Changing a minibinder against a Pseudonocardia STAS domain

The target is a STAS domain-containing protein from Pseudonocardia.

Target sequence: MVRFDGAELSVEVCSPGLRVVRMAGVLDRTTVCRLAGLLATQLARPGCGGHLVVDLGEVGFFATDDLGPLRQAREAARASGVSLHLAGVSARTSLLPVGVTGALAEFSLFDTVERAQQELVGGHAAVGVGGPRDR

Starting binder sequence: MTKKNRVFPRLYKAAAKAFVKIMEANPGVSIRDGLKASLDMMKAIKKKLDSLDDKLSEEEIAKIMFDFLGKEVKKLDKKIKKLNQ

Modelled complex:
């Protein structure tokens, strides 16, 4: 049992159809399961639609490259009509082992949550879920 | 893969284990403050690795880098302990 809680997790609803799950700390075999569990909880809530963005920008160590729990969360999201995305890792790829970058590359990636919000809500997501009048 | 690319995952794994142990010993330090300090360490490790002569063998590179990692972990430990005070 790790006495240090290896991860801090939070949820923010940025707009209708876009939720951000933020993680800070160490992504290891235990904390990846905690993250996937929180994603499952979000998918079970009424009105969770459109997009889930996982902000990994404050993950300091990717201590696992086995992202199976996240792949399962992505499949569950897809089954619920929700697209799963990751954000916040691309600026750091030179500081990550190749196995980690390979596993992350299997997902939809945005440079930042802010970029994801712009792309998913500003034009693309808004059209898909009932958008602003000019798009 | 290059020799440096084969050594770096080993260094990264060791650094992650060291970080966890240091944070476990210093529960008053926020995860964000610990991560900021650890990023500085990882940048120093990567910079040192990239600077090494390409003619060195993989085992020579590993020996140099694990000695360097040991010094960097001690610096991180001292920094985290000060934050815990």
């Amino acid at each position: 049992m790790v006495r240090f809680d290896g991860a801090e997790l939070s949820v923010e609803v940025c707009s209708p159809g876009l939720r951000v799950v933020r993680m800070a700390g160490v992504l290891d075999r235990t904390t990846v399961c905690r993250l996937a569990g929180l994603l499952a909880t979000q998918l079970a809530r009424p009105g969770c639609g459109g997009h889930l963005v996982v902000d990994l920008g404050e993950v300091g160590f990717f201590a696992t490259d086995d992202l199976g729990p996240l792949r399962q969360a992505r499949e569950a999201a897809r089954a619920s009509g929700v697209s799963l995305h990751l954000a916040g890792v691309s600026a750091r790829t030179s500081l990550l082992p190749v196995g980690v970058t390979g596993a992350l590359a299997e997902f939809s990636l945005f440079d930042t949550v802010e970029r994801a919000q712009q792309e998913l809500v500003g034009g693309h997501a808004a059209v898909g879920v009932g958008g602003p009048r000019d798009r | 893969m290059t020799k440096k690319n084969r050594v770096f995952p080993r260094l990264y794994k060791a650094a992650a284990k060291a970080f966890v142990k240091i944070m476990e010993a210093n529960p008053g330090v926020s995860i964000r403050d610990g991560l900021k300090a650890s990023l500085d360490m990882m940048k120093a490790i990567k910079k040192k690795l990239d600077s090494l002569d390409d003619k060195l063998s993989e085992e020579e590179i590993a020996k140099i880098m694990f000695d360097f990692l040991g010094k960097e972990v001690k610096k991180l430990d001292k920094k985290i302990k000060k934050l815990n005070q």

All structures and effects on binding described here are computed predictions, and none has been checked by experiment.

The first mutant carries F19I, in the binder's first helix, where Phe19 rests against the target's Phe4, Val26 and Phe61. Per the model, this change probably lowers affinity by a wide margin. Ile19 reaches only Phe61, while the binder's Glu24 loses touch with target Phe4 and its Arg32 loses a salt bridge to target Glu8. A short, branched side chain apparently cannot span the hydrophobic surface that the ring covers. The starting design remains the running best.

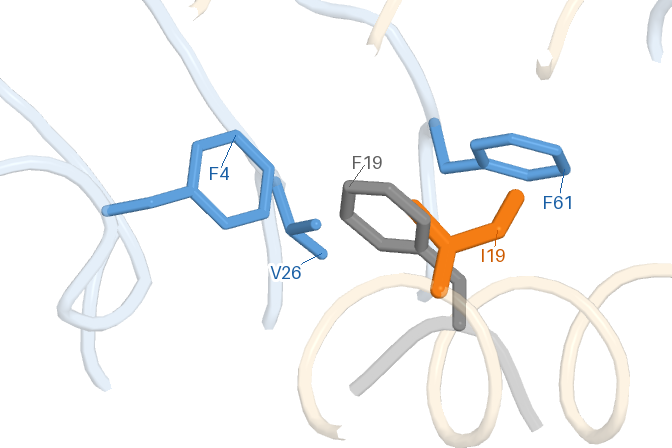
F19I beside target Phe4, Val26 and Phe61, with the old side chain in gray, the new one in orange and target residues in blue. Throughout, dashed lines are the polar contacts of just the one model drawn; the text goes by what most predictions agree on, which may be fewer bonds.

In the second helix, S38N replaces a serine that lies against target Phe61. The modeled complex suggests that this loosens binding relative to the running best. Asn38 still meets Phe61, and binder Leu35 gains contact with target Glu58. No lost contact explains the result, though a larger polar group may sit poorly beside the aromatic ring.

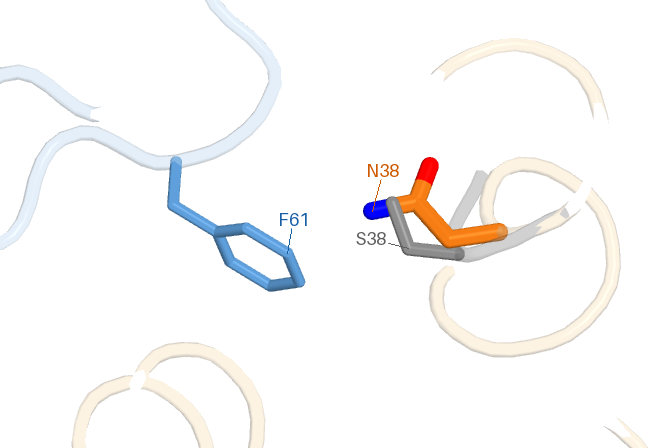
S38N beside target Phe61.

M23I alters a first-helix methionine that touches target Phe4. This mutant is predicted to bind the target less well. Ile23 makes a backbone hydrogen bond to target Arg3, as does binder Val29, but binder positions 19, 23, 24 and 31 all part from Phe4. Binder Glu24 also comes near the like-charged target Asp5. Lost packing and repulsion together may outweigh the new bonds.

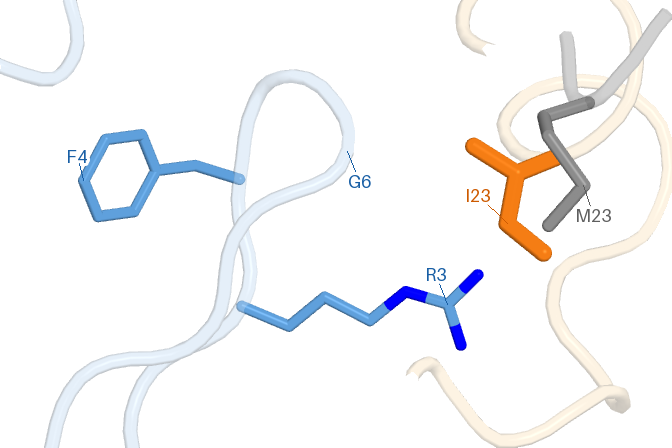
M23I with target Arg3, Phe4 and Gly6.

I31Y changes a second-helix isoleucine that contacts the target's Phe4, Glu8, Ala24 and Gly25. Per the model, it probably boosts affinity, and the mutant becomes the running best. Tyr31 trades Phe4 for target Arg3 and Gly6 and adds a backbone hydrogen bond to Glu8. The binder's Pro27 and Val29 form backbone hydrogen bonds to Arg3, while its Phe19, Met23 and Glu24 leave Phe4. The broad ring and added bonds seem to more than repay the lost packing.

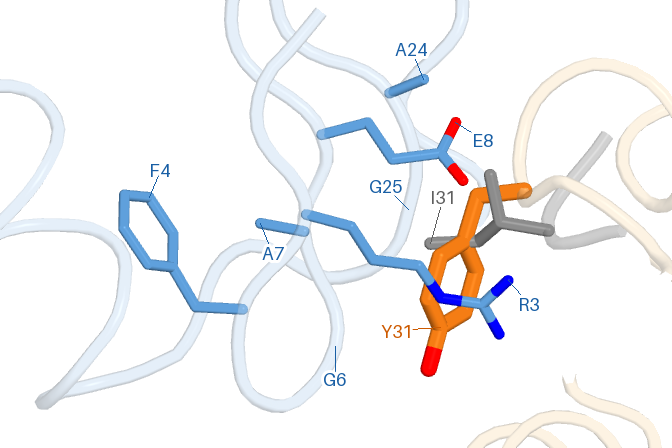
I31Y among target Arg3, Phe4, Gly6, Glu8, Ala24 and Gly25.

With Tyr31 in place, F8L changes a first-helix phenylalanine that sits on the target's loop residues Leu95, Leu96 and Pro97. The modeling suggests that binding becomes much looser. The mutant cannot be placed reliably on the target, so its contacts are unknown. Leucine is also hydrophobic, which hints that the size and flat face of the ring matter here.

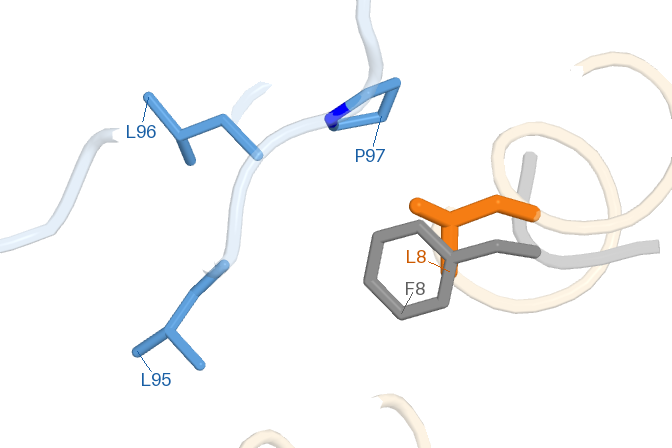
F8L with target Leu95, Leu96 and Pro97.

One helical turn along, Y12W replaces a tyrosine that contacts target Phe61, Phe62, Leu96 and Pro97 and hydrogen bonds to the Phe62 backbone. The prediction for this mutant is weaker binding. Trp12 keeps only Phe61 and Pro97, and binder Ser38 leaves Phe61, although new contacts form elsewhere with target Val26 and Gly6. Tyrosine probably suits the site because it both fits between the two loops and reaches a backbone partner.

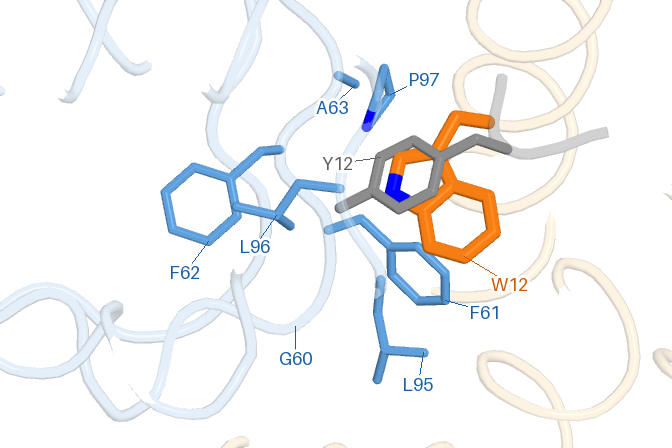
Y12W among target Phe61, Phe62, Leu96 and Pro97.

R32N replaces a second-helix arginine that lies along target Glu58 and forms a salt bridge with it. Per the model, the change probably lowers affinity. Asn32 only grazes Glu58, and the backbone hydrogen bonds from binder Pro27 to target Arg3 and from binder Tyr31 to target Glu8 disappear. Leaving the glutamate without a good partner at this position is a plausible cause.

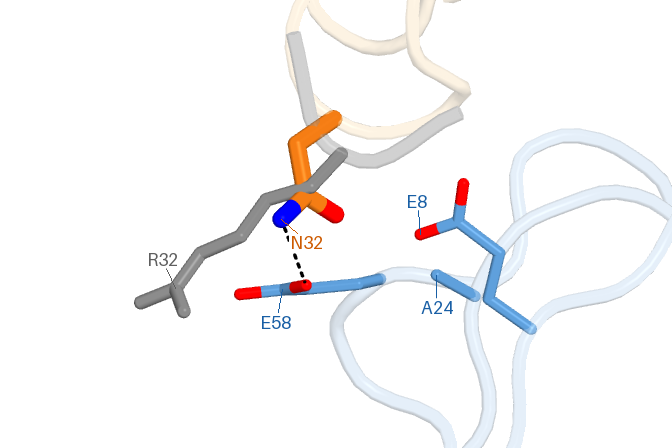
R32N with target Glu8, Ala24 and Glu58.

R32S exchanges the same arginine, the partner of target Glu58, for serine. The modeled complex suggests that binding is essentially unchanged, and the running best keeps Arg32. Ser32 hydrogen bonds to Glu58. Taken with the asparagine result, this implies that a well-placed polar contact matters more here than a positive charge.

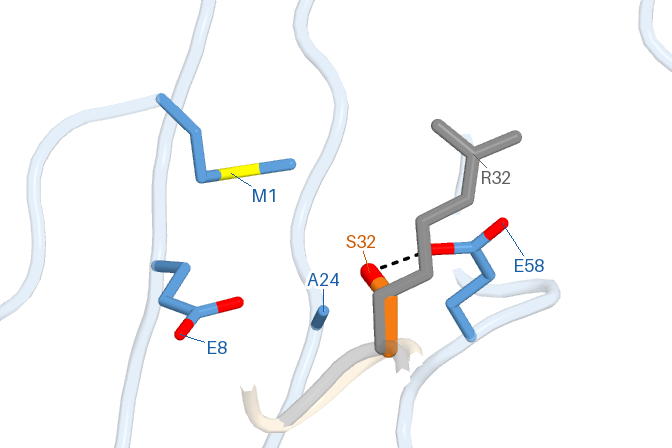
R32S with target Met1, Glu8, Ala24 and Glu58.

L35I swaps a second-helix leucine, which touches target Glu58 in the running best, for its isomer. This mutant is predicted to bind far worse. Ile35 contacts target Glu58 and Gly60, but binder Tyr31 loses its backbone bond to target Glu8, and binder Arg32 no longer packs against Glu58. Branching next to the backbone may disturb the way this helix seats its other residues.

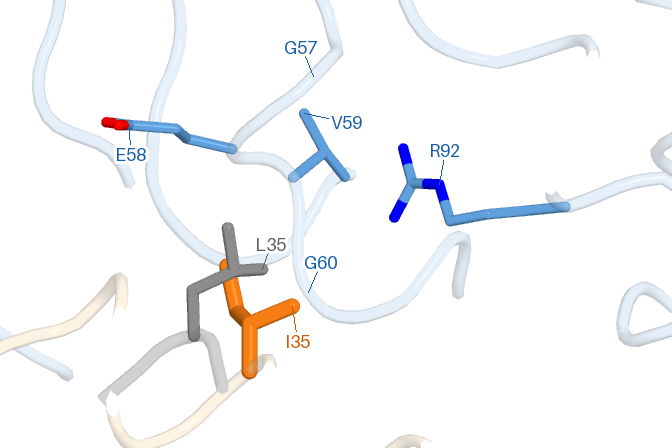
L35I with target Glu58, Val59, Gly60 and Arg92.

S38W returns to the second-helix serine beside target Phe61. Per the model, it probably lowers affinity sharply. No dependable arrangement of the complex emerges, so there are no new contacts to inspect. Since asparagine is unfavorable here and tryptophan much more so, the likely limit is space.

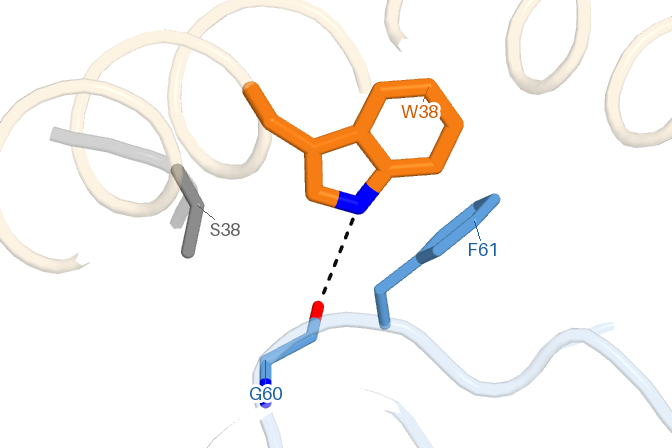
S38W with target Gly60 and Phe61.

P9D replaces a first-helix proline that leans on target Pro97. The modeled complex suggests that this tightens binding, and the change joins I31Y in the running best. Asp9 merely brushes target Pro97 and Val98, so the contacts do not explain the gain. Proline lacks the backbone NH used in helical hydrogen bonding, and removing it may steady the helix that presents binder Phe8 and Tyr12.

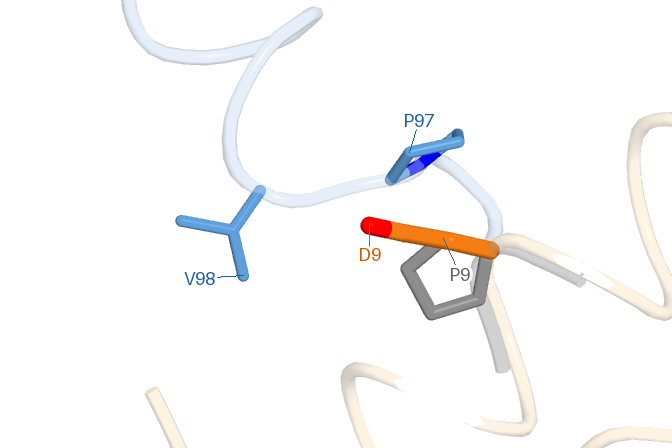
P9D beside target Pro97 and Val98.

A16S adds a hydroxyl to a first-helix alanine that touches target Phe61. This mutant is expected to bind about as well as the running best, and it is not carried forward. Ser16 meets the same ring and nothing new, presumably because its reach is so close to that of alanine.

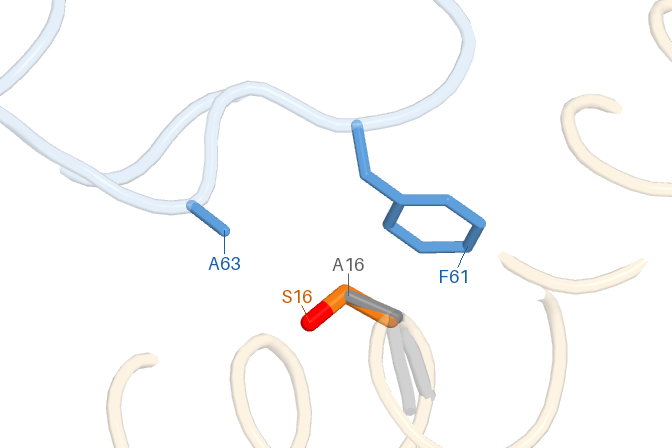
A16S with target Phe61 and Ala63.

L39R changes a second-helix leucine that rests against target Arg92. Per the model, the change probably causes a large drop in affinity. Arg39 hydrogen bonds to the backbone of target Gly57, but it also brings its positive charge close to Arg92. The repulsion likely costs more than the bond supplies.

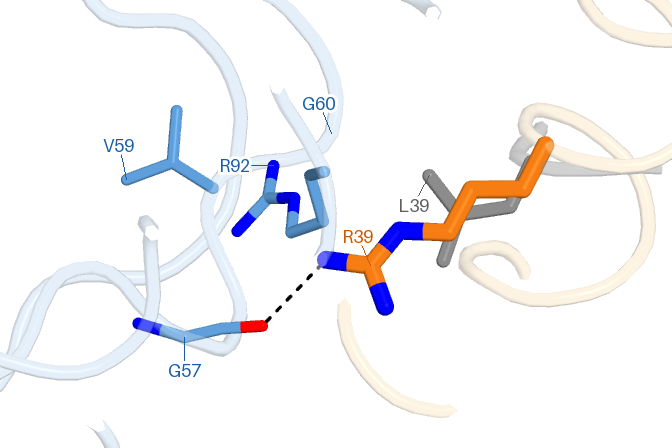
L39R with target Gly57, Val59, Gly60 and Arg92.

A16W puts tryptophan in place of the first-helix alanine next to target Phe61. The modeled complex suggests tighter binding, and the running best now holds I31Y, P9D and A16W. Trp16 spreads across target Phe4, Val26, Gly60 and Phe61, and the binder shifts on the target. Its Asn5, Lys13 and Met23 gain contact with target Val98, Phe61 and Phe4, respectively. Meanwhile its Ala15 and Phe19 leave Phe61, and its Tyr12 stops packing against target Phe62. The large ring probably buries hydrophobic surface beyond the reach of alanine or serine, though the shift may also contribute.

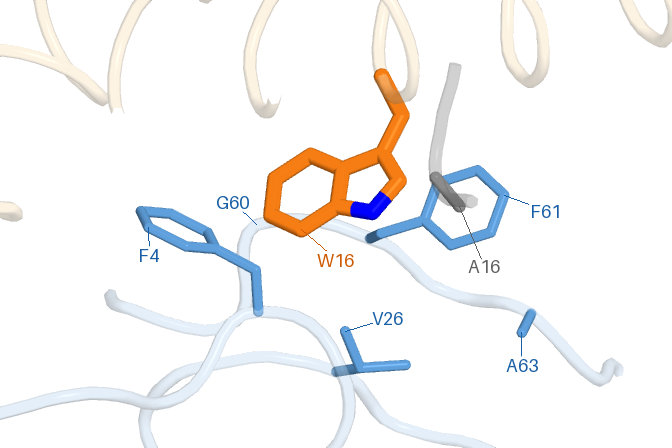
A16W among target Phe4, Val26, Gly60 and Phe61.

L35F revisits the second-helix leucine, which now contacts target Glu58 and Gly60. The prediction for this mutant is much weaker binding. Phe35 keeps those neighbors and adds target Val59 and Arg92, while binder Leu39 loses its contact with Arg92. More contact need not mean a better fit: with isoleucine and phenylalanine both faring badly, the site appears to select for the shape of leucine.

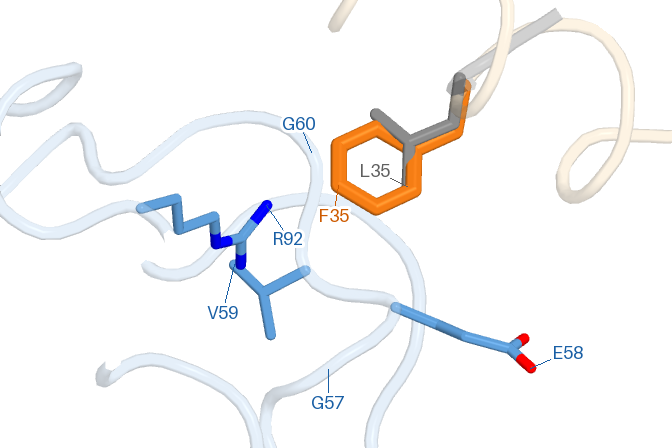
L35F with target Glu58, Val59, Gly60 and Arg92.

Farther along the second helix, K46T replaces a lysine that lies against target Leu95. Per the model, this probably does not alter affinity, and Lys46 stays. Thr46 hydrogen bonds to the backbone of target Ser94, and binder Met42 takes up contact with Leu95. The new interactions may simply balance the lost one.

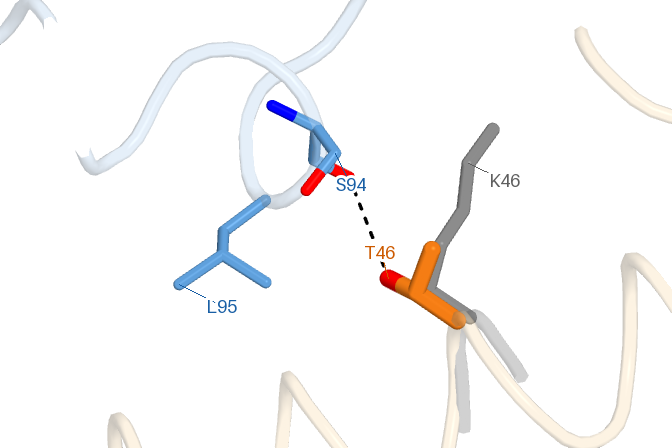
K46T beside target Ser94 and Leu95.

L39W again changes the second-helix leucine that meets target Arg92. The modeled complex suggests no real change in binding, so Leu39 is retained. Trp39 also lies against Arg92, and binder Met42 gains contact with target Leu95. The position evidently has room for bulk, which supports charge as the trouble with arginine.

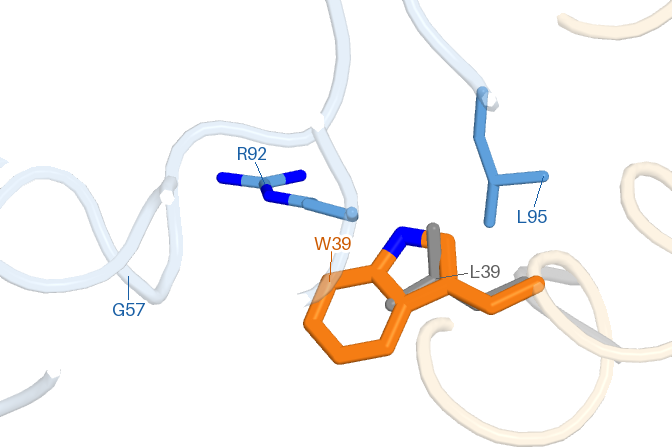
L39W with target Gly57, Arg92 and Leu95.

Near the start of the first helix, N5D alters an asparagine that touches target Val98. This mutant is predicted to bind about the same, and it is set aside. Asp5 keeps the contact, and binder Met1 also reaches Val98. The two side chains are alike in size, and the added charge seems to matter little here.

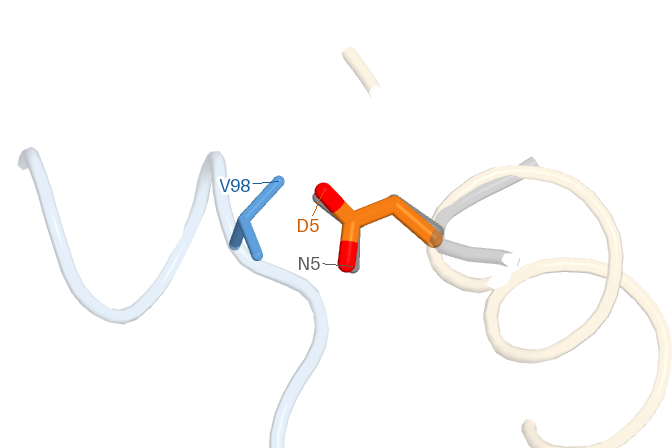
N5D beside target Val98.

D9N neutralizes the first-helix aspartate, which makes only glancing contact with target Pro97. Per the model, it probably leaves affinity as it is, and Asp9 stays. Asn9 skims target Pro97 and Val98. The earlier gain at this position therefore seems to owe more to removing proline than to adding a negative charge.

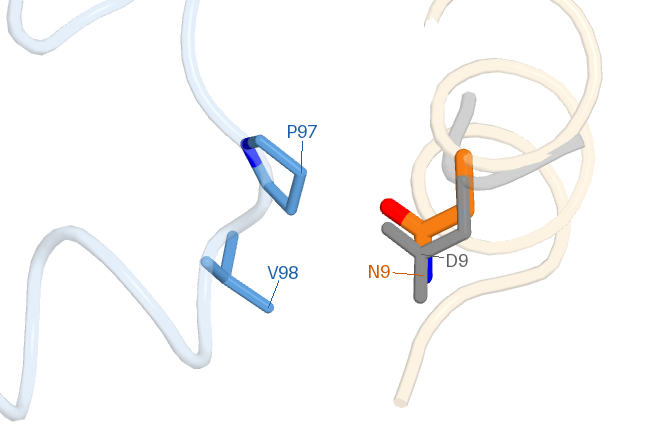
D9N beside target Pro97 and Val98.

The best design overall combines P9D, A16W and I31Y. It is predicted to bind far better than the starting design, and its interface is modeled with confidence.

Final binder sequence: MTKKNRVFDRLYKAAWKAFVKIMEANPGVSYRDGLKASLDMMKAIKKKLDSLDDKLSEEEIAKIMFDFLGKEVKKLDKKIKKLNQ

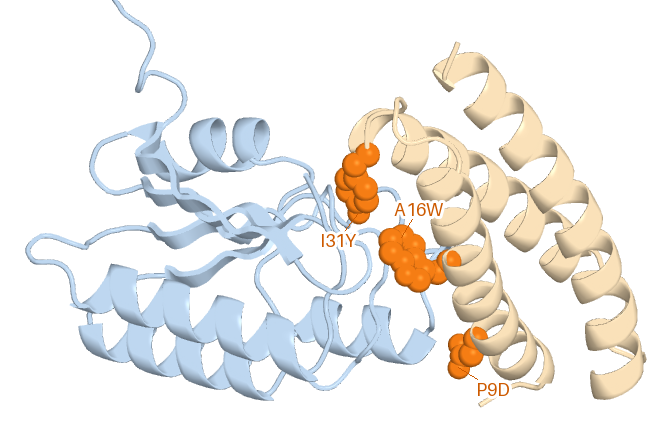
The whole final complex, with the target in pale blue, the binder in pale orange and the side chains changed by P9D, A16W and I31Y as orange spheres.

Against this target, the predictions favor aromatic side chains laid over a largely hydrophobic set of loops. On the binder's first helix, Phe8 covers target Leu95, Leu96 and Pro97, Tyr12 packs beside it and bonds to the backbone of target Phe62, and Trp16 spans target Phe4, Val26, Gly60 and Phe61. On the second helix they favor Tyr31, which in the final complex contacts target Val2, Phe4 and Glu58 and hydrogen bonds to the backbones of target Gly25, Glu58 and Gly60.

Around these rings, the predictions favor a partner for target Glu58 at binder position 32, either arginine or serine, along with leucine at 35, a small residue at 38 and an uncharged hydrophobic one at 39. Aspartate or asparagine is preferred to proline at 9, and positions 5 and 46 tolerate the polar changes tried. They disfavor leucine at 8, tryptophan at 12, asparagine at 32, a reshaped side chain at 35, added bulk at 38 and a positive charge at 39 facing target Arg92. Isoleucine in place of binder Phe19 or Met23 is also disfavored, although those changes are tested only in the starting design.